A glutamate lying among aromatic side chains marks the site to be bound on this target, an SMI1/KNR4 family protein from Wohlfahrtiimonas chitiniclastica.

Target sequence: MDKLLKIIKDNDAVIRPASELELEIEMFRKDLGINFSGEYEKYLSNLGSVRFGSCETYGFDVNEGSFLKLLNLYRDLSNHEEYPHSAVPLMKFDDDSYYLYDNHSEMILEWFTYEGGVASTLHEDIEEFIIKNLFNQKID

Starting design, an 87-residue minibinder: MRERIHEAQEETHAQLREDTRKVQLGQGDPEELLRKLEERYPQFVERFEALYEAAETDEDRAAVAKVWRGIAHRMGRIREMIEARLQ

Computed backbone of the complex, before any changes:
Amino acid sequence: MDKLLKIIKDNDAVIRPASELELEIEMFRKDLGINFSGEYEKYLSNLGSVRFGSCETYGFDVNEGSFLKLLNLYRDLSNHEEYPHSAVPLMKFDDDSYYLYDNHSEMILEWFTYEGGVASTLHEDIEEFIIKNLFNQKID
Amino acid sequence: MRERIHEAQEETHAQLREDTRKVQLGQGDPEELLRKLEERYPQFVERFEALYEAAETDEDRAAVAKVWRGIAHRMGRIREMIEARLQ
Repeated sequence: MDKLLKIIKDNDAVIRPASELELEIEMFRKDLGINFSGEYEKYLSNLGSVRFGSCETYGFDVNEGSFLKLLNLYRDLSNHEEYPHSAVPLMKFDDDSYYLYDNHSEMILEWFTYEGGVASTLHEDIEEFIIKNLFNQKID
Repeated sequence: MRERIHEAQEETHAQLREDTRKVQLGQGDPEELLRKLEERYPQFVERFEALYEAAETDEDRAAVAKVWRGIAHRMGRIREMIEARLQ
């Protein structure tokens, strides 16, 4: 996480770390059957969401209903027959197109509403994904 | 056959993602990105035509066609984003 936090600071990107996640974690577990991975919980607690330029990742900003936005989006997308149910939306990159974080595999998935099922898997964790796909920098 | 279709789907989307990441971030030279996309198109068509002809069942042929429609749709969206930047 240290490399990503430095990049965030150097670019004046906006983060909103969540300080209290227990109710939100329980709601996803109890109501949706989703057990967050330790990586995703760390993402929420250290970053919450990341905004840079016109791009933004989804997360738990407890103010202004950001948690409800993620919850409602999950419910809308998971109604698709082949949606990977352990995955939560991480970033939208076009009208019909999402990067999802899969809590089960701990990988980033490309998923399109029009294609059905997972189109491809990025073999990256959340930190690598954000560095490459929000900040367009290489991992080293 | 289904494994081959899945492999082609994964590899094609990975190539599109890597070639066009800058477009999605509002970066890069749009004319160069468009040229690269147009160079890739016949290669993708050839690959999926070969899969379609190699398929032995109507179910496999339908699976190839479904995957190709998704790829063609993504390429159309990428082209639209690039063309918006050329104006």

That glutamate, Glu110, sits on a strand and forms salt bridges with Arg17 on the binder's first helix and Arg74 on its third. All structures and binding changes here come from computation, with nothing measured at the bench. Each round edits the current lead, the best design so far.

## Round 1: His13Leu

The binder's His13, on helix 1, rests against the target's Phe112 and Ala119 and hydrogen-bonds to Glu115. Replacing it with leucine is predicted to diminish binding sharply, so the starting design stays. The variant cannot be placed reliably on the target, leaving its contacts unknown, though leucine could not supply that hydrogen bond.

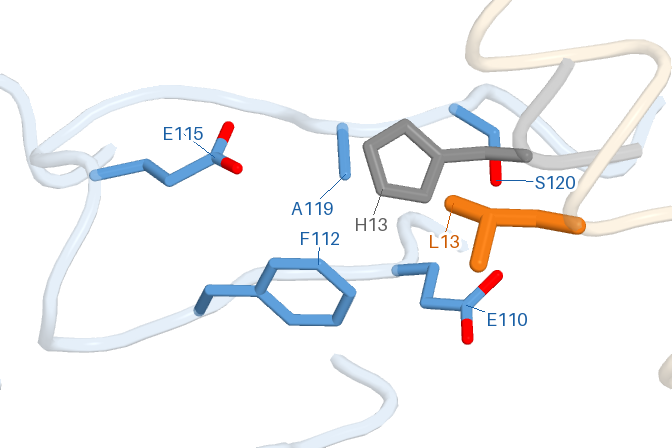
His13Leu near the target's Phe112, Glu115 and Ala119, with the old side chain gray, the new one orange and target residues blue. Throughout, dashed lines are the polar contacts of just the one model drawn; the description keeps to bonds found in a majority of the models.

## Round 2: Gln24Arg

Farther along helix 1, Gln24 touches the target's Phe93. With arginine here, computed binding goes up, and this variant becomes the current lead. Arg24 keeps the Phe93 contact and hydrogen-bonds to the backbone and side chain of the target's Asn133, while the binder's Thr20 also settles against Phe93. Arginine's length probably lets it serve both a ring and a polar partner.

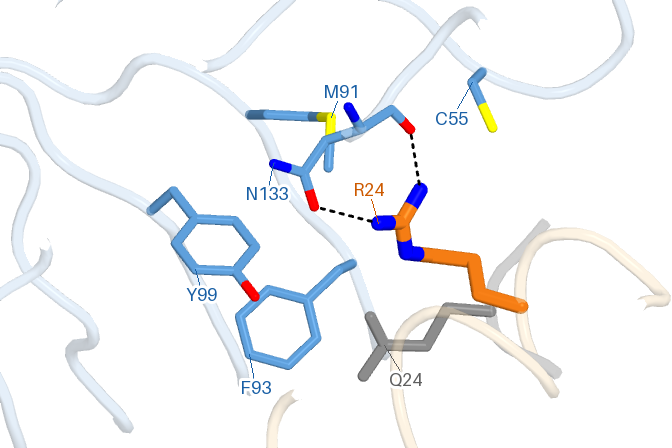
Gln24Arg beside the target's Phe93 and Asn133.

## Round 3: His13Val

Valine now replaces the histidine that meets the target's Phe112, Glu115 and Ala119. The predicted loss is large, and His13 stays. Val13 touches Phe112 and Ser120 but cannot hydrogen-bond to Glu115, and the binder's Gln9 loses its own bond to that glutamate. Together with leucine, this suggests that an aliphatic group is a poor substitute for the polar ring.

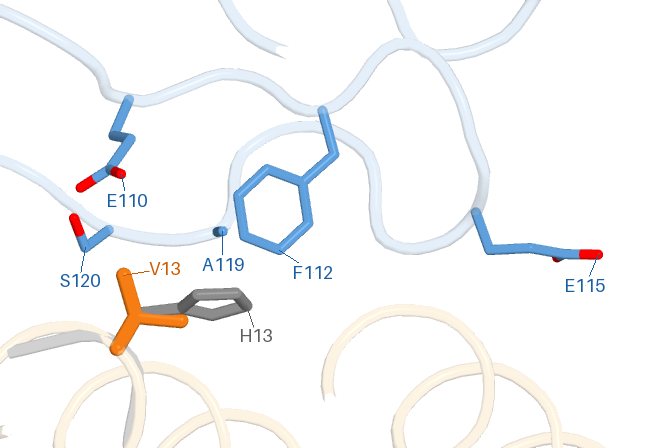
His13Val with the target's Phe112, Glu115 and Ser120.

## Round 4: Arg21Lys

In the current lead, Arg21 on helix 1 hydrogen-bonds to the target's Asn136 and lies against Lys132, despite their like charges. Computed binding goes down with lysine, which is set aside. Lys21 retains the Asn136 bond but leaves Lys132, and the binder's Arg24 loses its bond to the Asn133 side chain. Arginine's broader tip may help organize this patch.

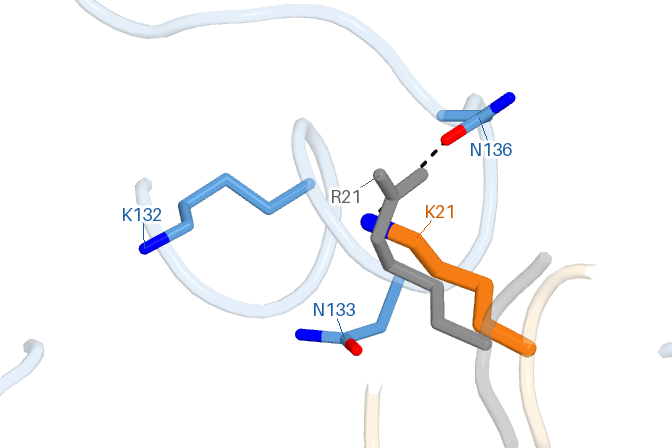
Arg21Lys near the target's Lys132, Asn133 and Asn136.

## Round 5: Arg24Leu

Leucine takes the place of Arg24, which spans the target's Phe93 and Asn133. A large predicted loss follows, so arginine remains. Leu24 still touches Phe93 but makes neither bond to Asn133, implying that covering the ring is only part of this position's job.

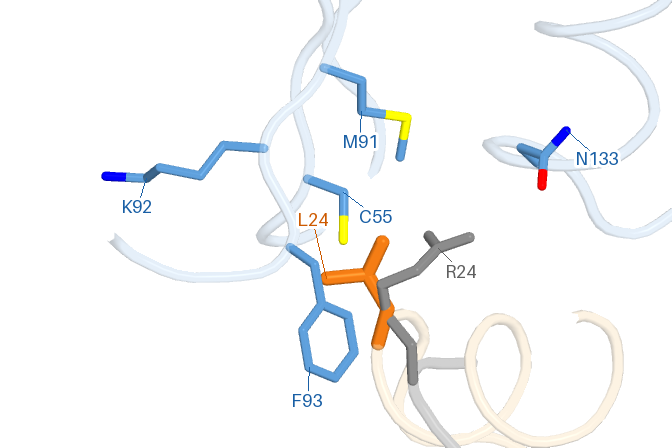
Arg24Leu beside the target's Phe93 and Asn133.

## Round 6: Arg17Tyr

Besides pairing with the target's Glu110, the binder's Arg17 contacts Leu122 and hydrogen-bonds to Ser120. Tyrosine is predicted to diminish binding and is not kept. It lies against the target's Tyr99, Leu122 and Glu124 and hydrogen-bonds to Glu124 and Asn133, but these contacts apparently do not repay the lost salt bridge.

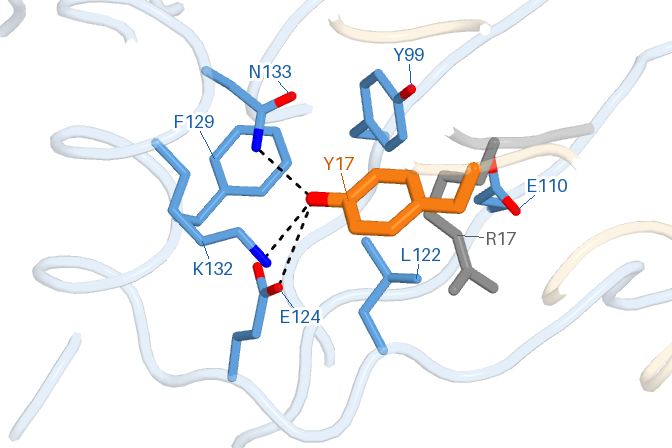
Arg17Tyr among the target's Tyr99, Glu110, Leu122 and Glu124.

## Round 7: Arg17Ala + Arg21Gln

Two helix 1 arginines change together, one paired with the target's Glu110 and the other bonded to Asn136. Computed binding goes down steeply, and both replacements are dropped. No dependable bound arrangement emerges. Removing the salt bridge is a plausible cause, but this round cannot separate the two effects.

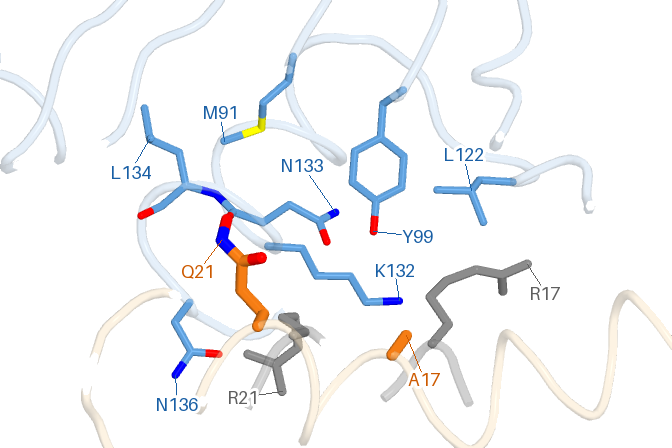
Arg17Ala + Arg21Gln with the target's Tyr99, Leu122, Lys132 and Asn136.

## Round 8: Gln9Arg + Arg21Gln

Gln9, early in helix 1, hydrogen-bonds to the target's Glu115 and touches Ala119, while Arg21 meets Lys132 and Asn136. Changing both gives a predicted loss, leaving the current lead in place. Arg9 forms a salt bridge with Glu115, and Gln21 trades the Asn136 bond for one to the Lys132 backbone. Either replacement could be responsible, and a new salt bridge evidently guarantees no net gain.

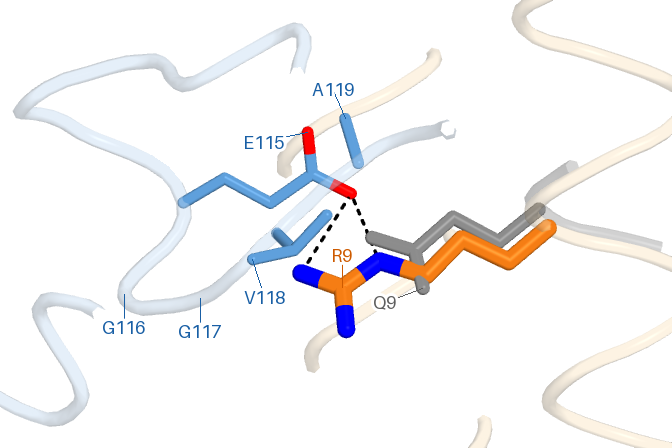
Gln9Arg near the target's Glu115 and Ala119.

## Round 9: Arg17Ser + Arg21Lys

The binder's arginines facing Glu110 and Asn136 now become serine and lysine. The pair is predicted to diminish binding greatly and is discarded. Its position on the target is too uncertain for contacts to be read. Since Arg21Lys alone costs less, removing Arg17 probably accounts for the additional damage.

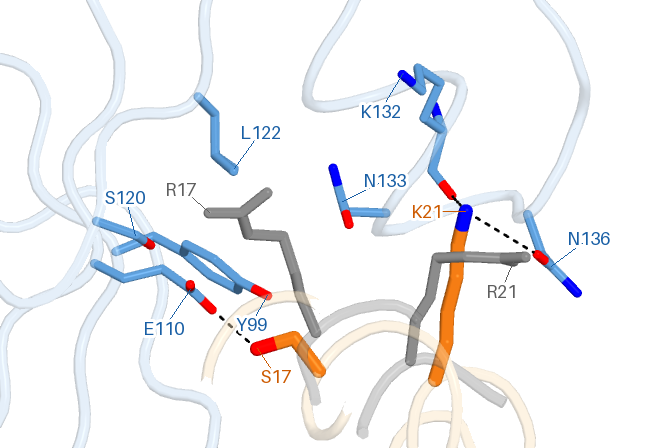
Arg17Ser + Arg21Lys with the target's Glu110, Ser120, Lys132 and Asn136.

## Round 10: Gln9Met

Methionine replaces the glutamine that contacts the target's Glu115 and Ala119. Computed binding goes down, so Gln9 stays. Met9 preserves the Ala119 contact without the hydrogen bond, suggesting that a polar tip matters here.

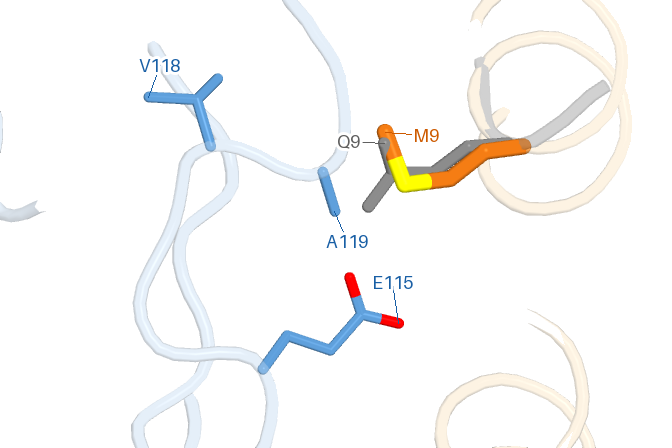
Gln9Met beside the target's Glu115, Val118 and Ala119.

## Round 11: Arg21Ser

Arg21, which reaches the target's Lys132 and Asn136, is shortened to serine. The result is a predicted loss, and arginine is retained. Ser21 finds no lasting partner, the binder's Arg24 loses both bonds to Asn133, and Thr20 leaves Phe93. As with lysine, the effect seems to spread to neighbors.

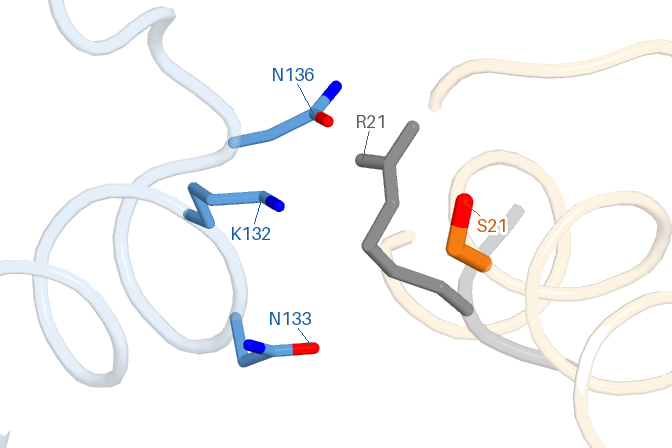
Arg21Ser near the target's Lys132, Asn133 and Asn136.

## Round 12: Glu10Met

On helix 1, Glu10 leans on the target's Ser120 and hydrogen-bonds to the backbone of Thr121. Methionine is predicted to diminish binding and is not carried forward. It still touches Ser120, so the missing backbone bond is the likely cost.

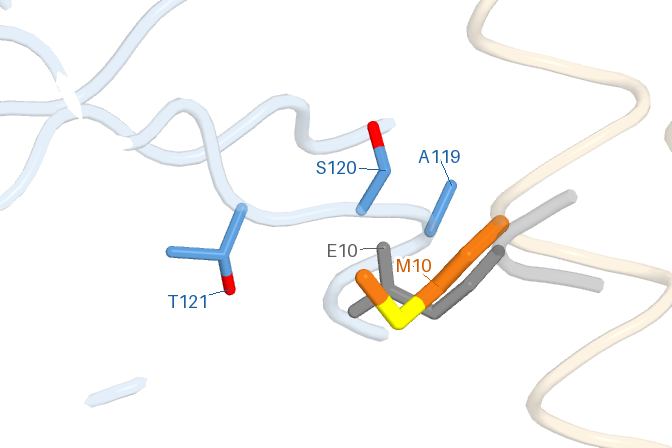
Glu10Met with the target's Ala119, Ser120 and Thr121.

## Round 13: Leu25Phe

Near the end of helix 1, the current lead's Leu25 touches only Asn136 on the target. Phenylalanine is predicted to boost binding and joins Arg24 in the current lead. Its ring covers Asn133 and Leu134 as well as Asn136. This broader packing seems to outweigh nearby losses, including Arg24's bond to the Asn133 side chain.

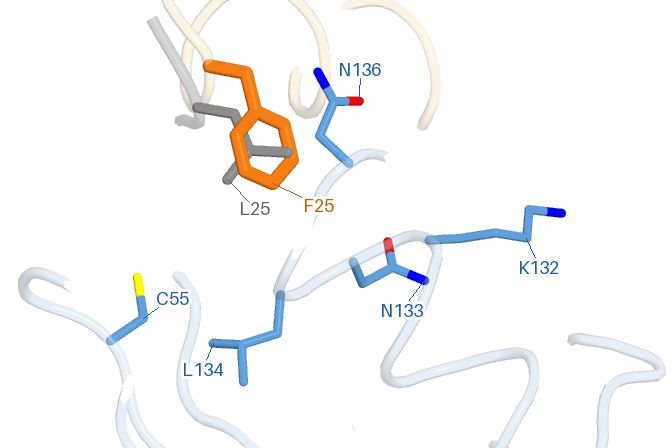
Leu25Phe beside the target's Asn133, Leu134 and Asn136.

## Round 14: Arg74Leu

On helix 3, Arg74 pairs with the target's Glu110 and rests on Phe112. With leucine, computed binding goes far down, so Arg74 stays. The Phe112 contact survives, pointing to the lost salt bridge as the probable cause.

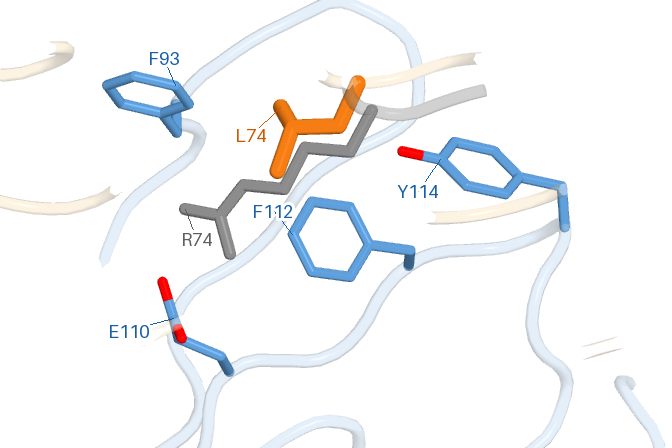
Arg74Leu near the target's Glu110 and Phe112.

## Round 15: Gln9Lys + Arg77Asn

The binder's Gln9 contacts the target's Glu115 and Ala119, while Arg77 on helix 3 forms a salt bridge with Asp94. Replacing both yields a predicted gain, and the pair enters the current lead. Lys9 stays against Ala119 and hydrogen-bonds to the Val118 backbone, Asn77 bonds to Asp96, and the binder's Lys66 gains contact with Gly116. These polar contacts may fit better, but neither replacement can be credited alone.

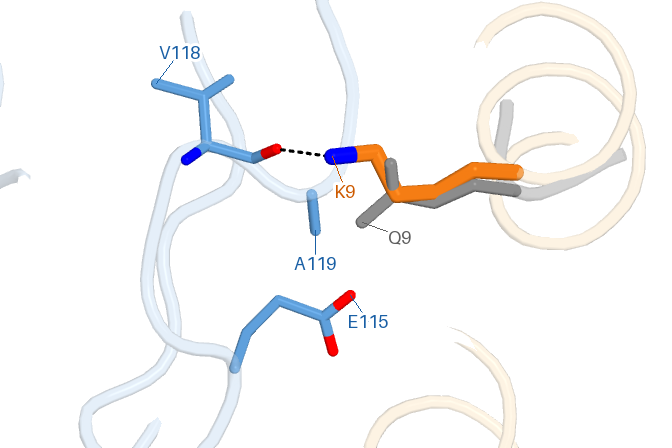
Gln9Lys with the target's Glu115, Val118 and Ala119.

## Round 16: Arg74His

Histidine replaces the helix 3 arginine that engages the target's Glu110 and Phe112. Computed binding goes down, and the current lead stands. His74 keeps the Phe112 contact, and its backbone hydrogen-bonds to the target's Tyr114. That bond may soften the loss relative to leucine, but the mostly neutral histidine does not restore the salt bridge.

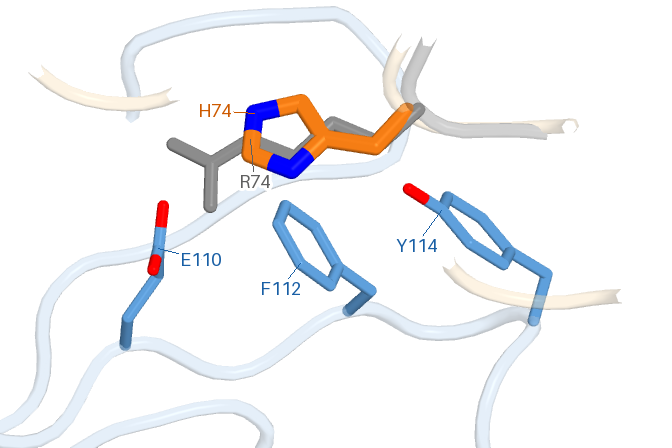
Arg74His among the target's Glu110, Phe112 and Tyr114.

## The resulting design

The best design carries Gln9Lys + Gln24Arg + Leu25Phe + Arg77Asn. It shows a large predicted gain over the start, and its interface is modelled with confidence.

Final sequence: MRERIHEAKEETHAQLREDTRKVRFGQGDPEELLRKLEERYPQFVERFEALYEAAETDEDRAAVAKVWRGIAHRMGNIREMIEARLQ

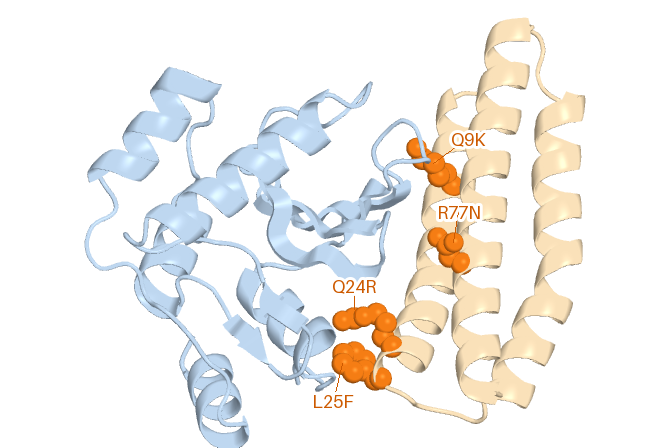
The final complex, with the target pale blue, the binder pale orange and the side chains that differ from the start as orange spheres.

## What this target wants

The predictions favor arginines at binder positions 17 and 74, both paired with the target's Glu110. Early in helix 1, they favor polar side chains: histidine at 13, glutamate at 10 to bond with the Thr121 backbone, and a hydrogen-bond donor at 9. Lysine at 9 is supported only in combination with asparagine at 77, which joins the binder's His73 in bonding to the target's Asp96.

At the far end of helix 1, large side chains fare best in the predictions. Arginine at 21 reaches the target's Asn136, arginine at 24 spans Phe93 and the Asn133 backbone, and phenylalanine at 25 covers Asn133, Leu134 and Asn136.

The changes to avoid are shortening these four arginines and exchanging a polar contact for a purely hydrophobic one. Every such replacement tried comes with a predicted loss, even where some of the packing survives.